Client: The target is a bacterial polyketide cyclase/dehydrase.

Target sequence: MSFVLEHSVEIAAPAATVWAVLTDFDNYGQWNPFVPRASSRLEPGAPIDMDVALRGGKLRRQREFINRVDPGRAFSYSMKPAPLGLLRSVREQSVTPSGPGTCHYASHFQIDGPLSPVVSALLGKDLRRGFDEMAASLKSHAEHLAGGAKHTPLIGR

Starting minibinder: SALIEGYTPAEEAAFRRPGAPLLDWIFSDGGGRTEEEQDAEFLRALAIFLTGYRELQRRRRRRRR

The two are predicted to dock like this:
Amino acid sequence: MSFVLEHSVEIAAPAATVWAVLTDFDNYGQWNPFVPRASSRLEPGAPIDMDVALRGGKLRRQREFINRVDPGRAFSYSMKPAPLGLLRSVREQSVTPSGPGTCHYASHFQIDGPLSPVVSALLGKDLRRGFDEMAASLKSHAEHLAGGAKHTPLIGR
Amino acid sequence: SALIEGYTPAEEAAFRRPGAPLLDWIFSDGGGRTEEEQDAEFLRALAIFLTGYRELQRRRRRRRR
């Protein structure tokens, strides 16, 4: 009665850098192929609005709600629960320092309820691919920012 | 067009892919609807899923037997 997707990756960038990327929702379109647009106040109970890229390139709007925020470390959100406990979701993303200039990113996604096998059958491949691409792109983008910190931006000069 | 009991033509078209209304509910911004309206939409989407699945099974049995 549950469907779980987990991904973790070591990132050669400080945890603060990765956290800043993860919470800079206005710039998701710069790096995130799975969620190219997001918006949230990032506070418990507040909505998080997302455009989610599914198979075929179609963007689907999705509103979920922030469960909790541990600043600099983690945040979690869930869909509006379906009635009668038929379907519930949770997503949690976390960033933990793992050494000098490095951190561990982890993503946990879970769907629960009697209808979770239906959602897994209909969306499981798309979700797995999307979360995989998001984690890989987060790593690449954050490492570029960390390695590029020695570069002076030329825009505006 | 002939409707299955209590469904519009658009809802009957969903019987070809009976999970699509459930997915549409999951990928929704609420559209300014109350929590009660959203719950009712979910239950309608579930009804379409169950009815469409039975209709697909009925058609498969007639075609193969």

Consultant: All structures and binding outcomes here are computed predictions, not measurements.

Client: What does F42Y do to the binder in the first step?

Consultant: It ranks far worse. F42, on binder helix 2, nestles among the target's A82, P83, L86 and L115, whereas the tyrosine variant cannot be placed reliably. This nonpolar patch probably accommodates the added hydroxyl poorly.

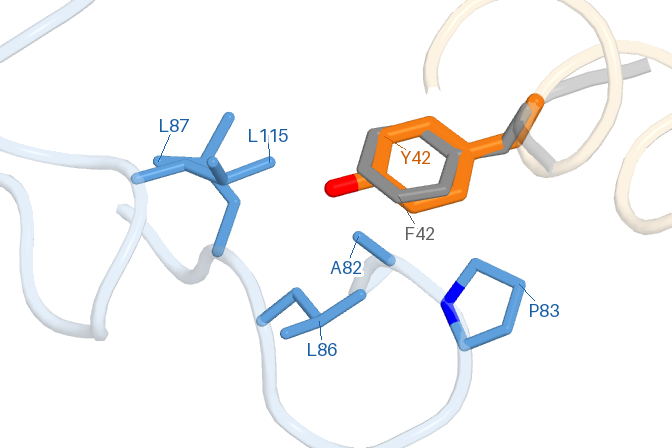
F42Y near target A82, P83, L86, L87 and L115, with the old side chain gray, the new one orange and target residues blue. The close-ups each come from a single predicted structure, whose polar contacts are dashed; only those that persist from model to model count as bonds in the text.

Client: And G31E with R64K?

Consultant: The ranking is about the same, so neither mutation is kept. Neither loop position has a stable target contact beforehand, and afterward E31 only grazes the target's R61.

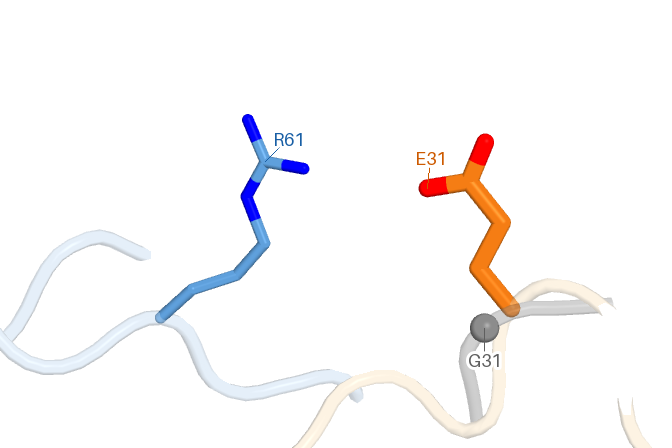
G31E beside target R61.

Client: What about G19S, F27D and F42W?

Consultant: That is a poorer predicted binder. On helix 1, F27 lies against target V52, L54, R60, Q62 and L123; D27 instead meets K58 and forms a salt bridge with R55. W42 loses target A82, while position 19 still skims L122. The binder shifts, and its D24 loses a salt bridge to target R60. Lost nonpolar packing may be the cost, but no mutation is isolated.

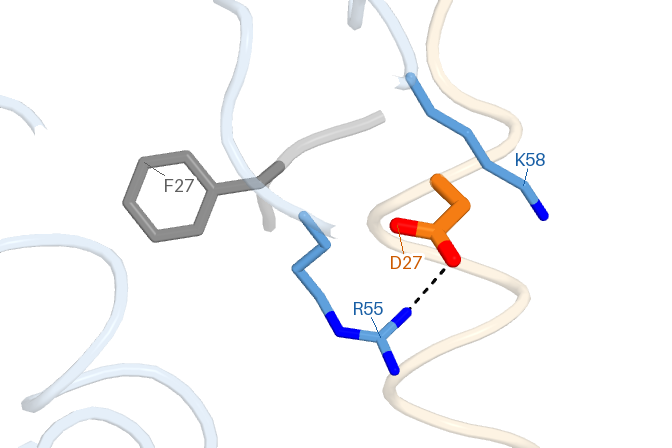
F27D with target R55 and K58, the old binder overlaid on the new pose.

Client: How do W25Y, S28D and E35Y fare?

Consultant: They rank far lower. In the parent sequence, W25 rests on target M79, K80 and A82, S28 makes backbone hydrogen bonds with R61 and R63, and E35 touches K80. The variant has no dependable pose to show which change matters.

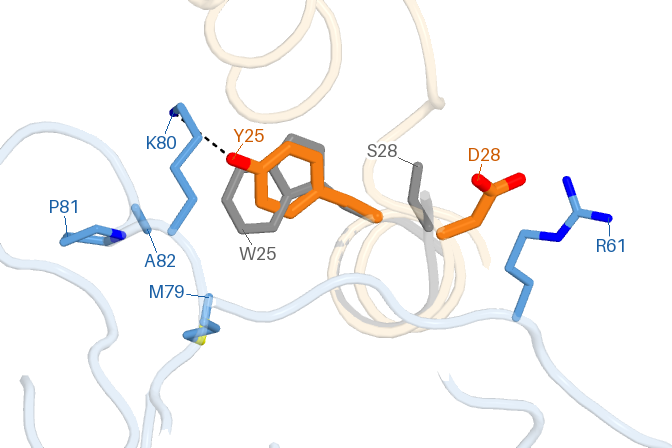
W25Y and S28D near target R61, M79, K80, P81 and A82.

Client: And G31K with R59A?

Consultant: This pair ranks better and gives the new parent sequence. Neither position holds a target contact before or after, so the cause is unclear. Elsewhere, binder E12 gains a salt bridge to target K125, and binder R16 comes near the target's similarly positive R55.

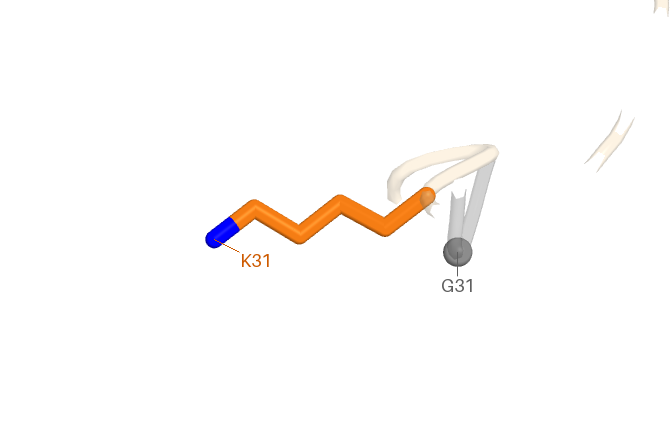
G31K, with no target residue close enough to draw.

Client: What happens with R16E, E35Q and Q57E?

Consultant: The design ranks far higher, and all three carry forward. On helix 1, E16 replaces the like-charge pairing with a salt bridge to target R55. Position 35 leaves target K80 and just brushes P81, while 57 stays out of contact. Binder S1 gains target P117 and A121, and F15 gains L122, though F27 loses V52 and S28 its bonds to R61 and R63. Charge matching might help, but this step cannot separate the causes.

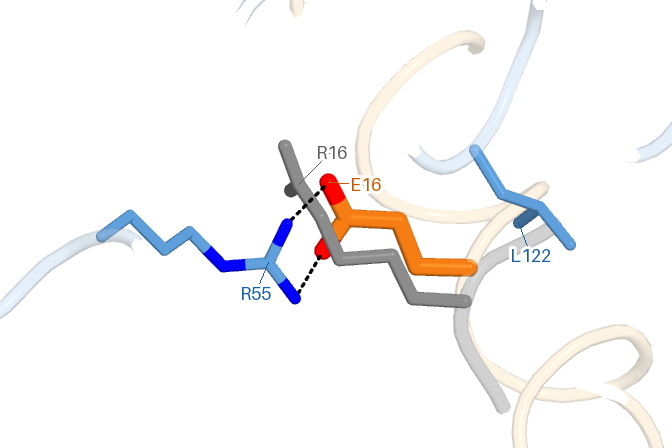
R16E with target R55 and L122.

Client: What about E16R with E36A?

Consultant: It ranks about level, and the parent sequence stays. R16 gives up the salt bridge to target R55, and position 36 has no lasting contact either way. Unless E36A compensates, that bridge seems to matter little.

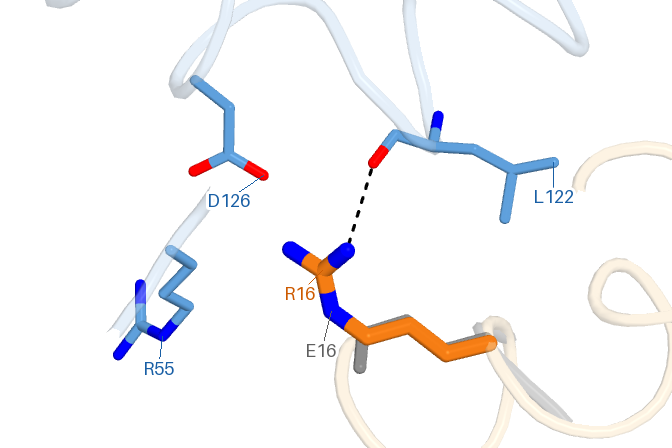
E16R near target R55, L122 and D126.

Client: And Y53F alone?

Consultant: It is a far poorer predicted binder. Neither ring engages the target from this helix 2 position, yet binder S1 loses P117 and A121, and E12 loses K125, while I4 picks up P117. The hydroxyl may support the binder's own shape.

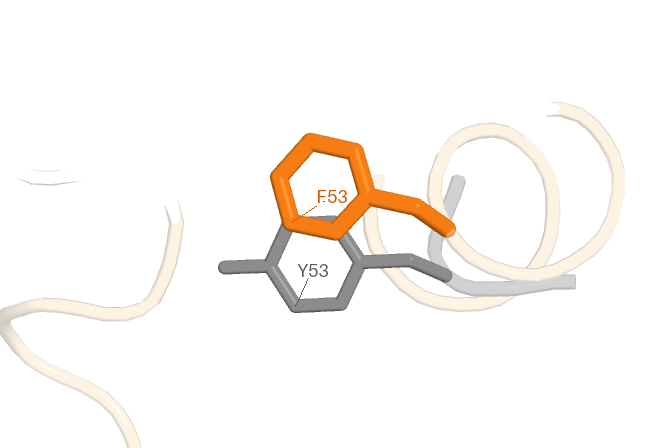
Y53F, with no target residue within drawing range.

Client: How does R54A do?

Consultant: It ranks lower. Neither arginine nor alanine at this helix 2 site steadily touches the target, so the contacts offer no explanation.

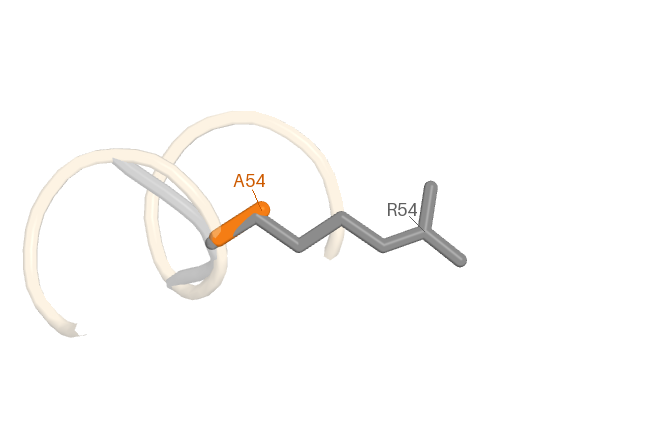
R54A, with no target residue near enough to show.

Client: What of I4T, E16R and A59R?

Consultant: Together they rank worse. Binder I4 sits against target A121, which the smaller, more polar threonine hardly reaches. R16 again faces target R55, and position 59 remains off the interface. Reduced packing at position 4 is one possible cause.

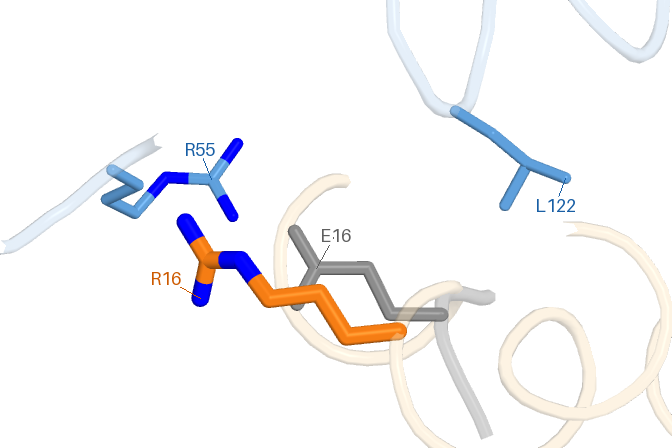
E16R beside target R55 and L122.

Client: And R44E?

Consultant: That mutation ranks far lower. Neither residue has a regular target partner, but binder S1 loses A121, and L3 loses P117 and V118. Reversing a charge on helix 2 may indirectly unsettle the binder's N-terminus.

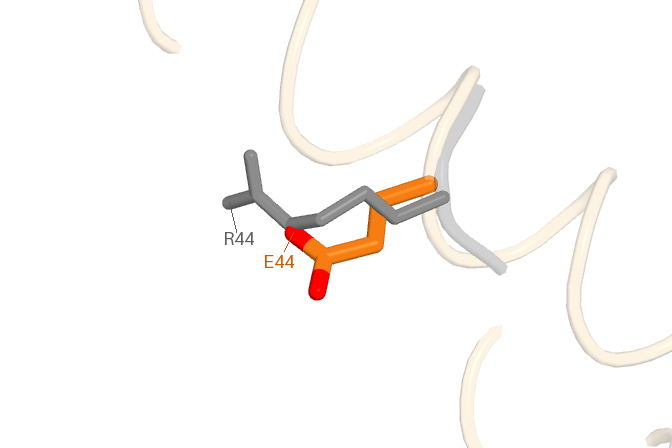
R44E, with no target residue close enough to draw.

Client: What does E16R with F42M give?

Consultant: A far poorer predicted binder. M42 keeps target P83, L86 and L115 but misses A82 and L87, which phenylalanine reaches. R16 loses its bridge to target R55 and touches L122, while binder S1 loses its hydrogen bond to P117. Since E16R is tolerated alongside E36A, the missing ring is the likelier cause.

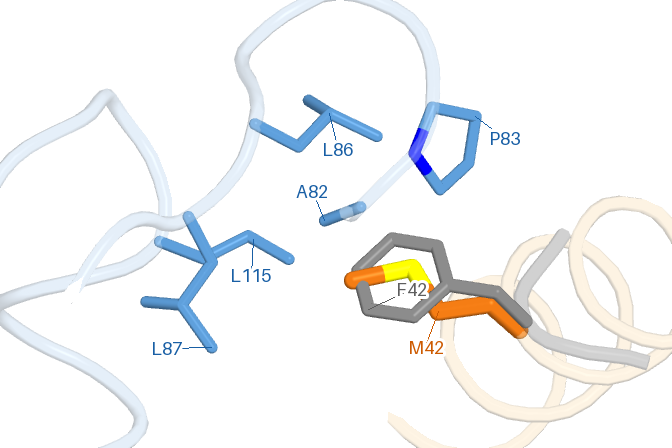
F42M among target A82, P83, L86, L87 and L115.

Client: How about I26M, F42L and F49V?

Consultant: They rank far worse. In the parent sequence, I26 contacts target K80 and L87, F42 covers the patch around P83, and F49 leans on V118. No trustworthy pose emerges afterward, suggesting that hydrophobic character is not enough without the matching shape.

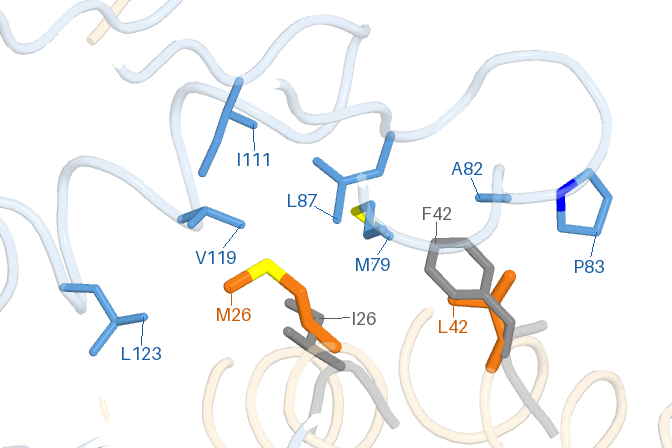
I26M and F42L near target M79, A82, P83, L87, I111, V119 and L123.

Client: And F27V?

Consultant: Valine ranks far lower. It still meets target L54, R60 and Q62 but no longer reaches L123. Binder I26 and S28 gain backbone bonds to target Q62 and R63, while the binder's N-terminus loses contacts with P117 and A121. The site seems to need phenylalanine's reach.

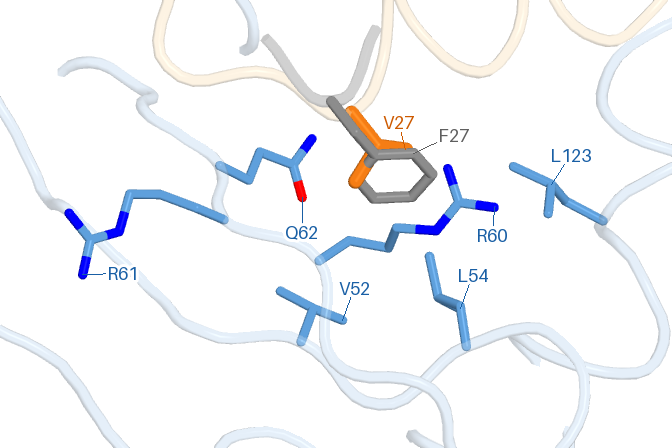
F27V with target V52, L54, R60, R61, Q62 and L123.

Client: What comes of W25F?

Consultant: The design ranks far worse. Tryptophan spans target M79, K80 and A82, with a backbone hydrogen bond to K80; phenylalanine touches P83 instead. Binder S28 also loses K80, and L43 loses P83. The larger ring probably helps seat the binder on this target loop.

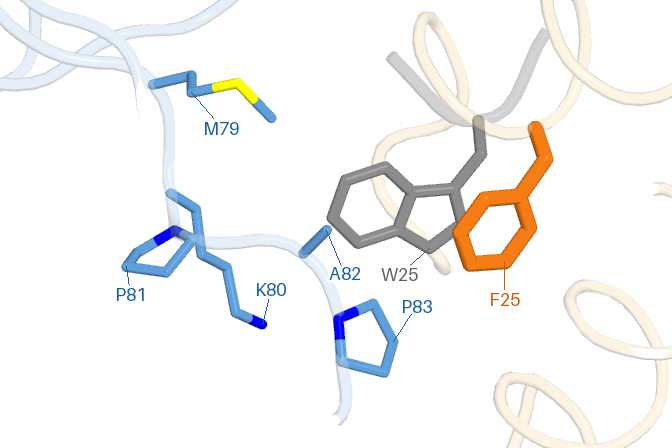
W25F beside target M79 through P83.

Client: And I26L with K31G?

Consultant: This step ranks far lower. I26 touches target L87 and has a backbone bond to K80, whereas L26 meets M79. G31 removes a positive charge near target R63, and binder S1, L3 and F15 lose packing. Isoleucine's branching may matter, though glycine's flexibility could contribute too.

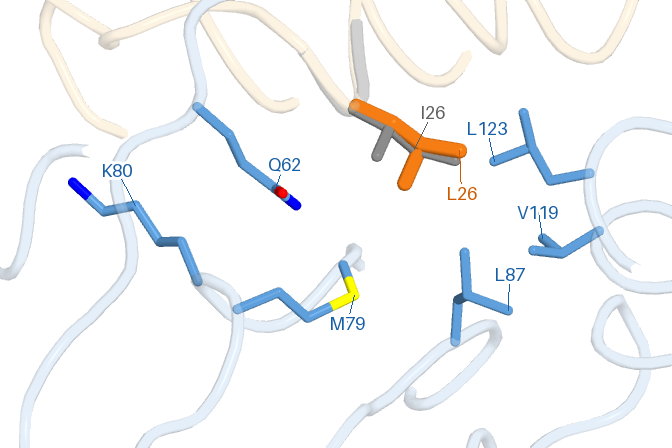
I26L near target Q62, M79, K80, L87, V119 and L123.

Client: What does P18I do?

Consultant: It makes a better predicted binder and becomes the parent sequence. The contacts do not explain why: position 18 has no stable target partner either way, and binder S1 and E12 lose their bonds to target P117 and K125. Replacing proline may steady helix 1.

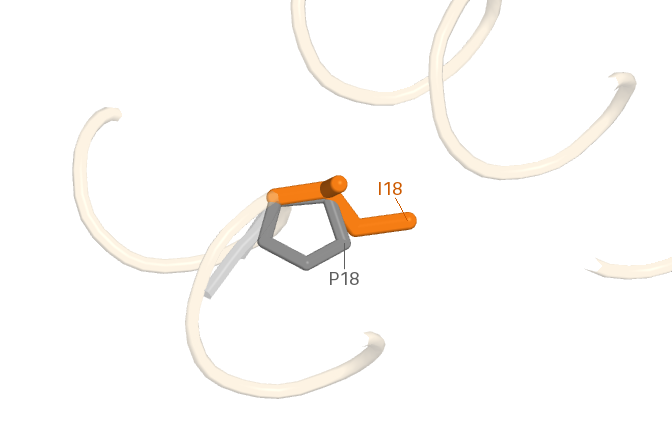
P18I, with no target residue within drawing range.

Client: And G19P, F42L and L43I?

Consultant: That combination ranks far worse and is dropped. Beforehand, G19 skims target L122, F42 occupies its nonpolar patch and L43 touches P83; afterward, the binder's placement is uncertain. Proline could distort helix 1, or the reshaped side chains could fit poorly.

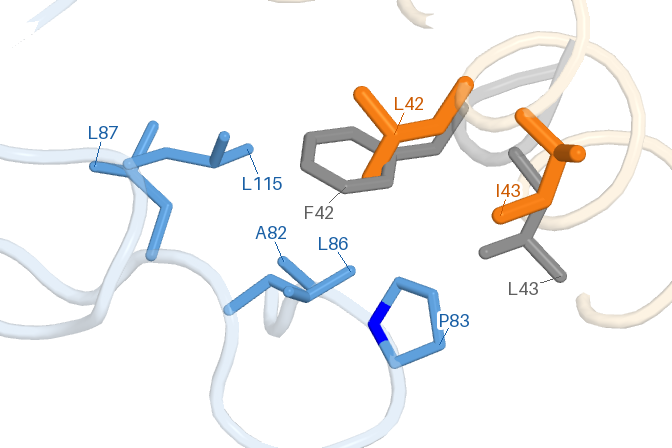
F42L and L43I with target A82, P83, L86, L87 and L115.

Client: Which design is best overall?

Consultant: The one carrying R16E, P18I, G31K, E35Q, Q57E and R59A. It ranks far better than the start, and its interface is predicted with confidence.

Final sequence: SALIEGYTPAEEAAFERIGAPLLDWIFSDGKGRTQEEQDAEFLRALAIFLTGYRELERARRRRRR

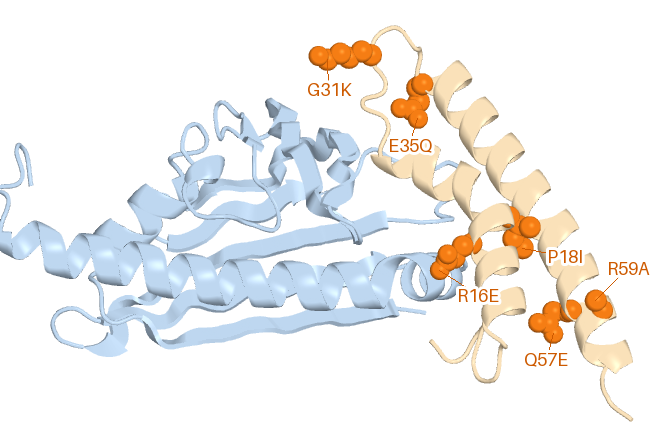
The final complex, with the target pale blue, the binder pale orange and side chains that differ from the start as orange spheres.

Client: So what does this target want from a binder?

Consultant: The predictions favor closely fitted nonpolar side chains: tryptophan at 25 against target M79, K80 and A82, phenylalanine at 27 reaching from L54 to L123, and phenylalanine at 42 on the patch around P83 and L115. Single mutations support each of these, while the case for isoleucine at 26 rests on combined steps.

Around that core, the binder's N-terminus, F15, L23, L46 and F49 cover the target helix from L115 to L123. Binder D24 pairs with target R60, and S28 hydrogen-bonds to K80. An acid at binder position 16 suits target R55 but appears optional.

The predictions argue against shrinking the core aromatics or making them more polar. They also favor keeping binder R44, Y53 and R54, where the mutations tried rank lower even though these residues have no steady contact with the target.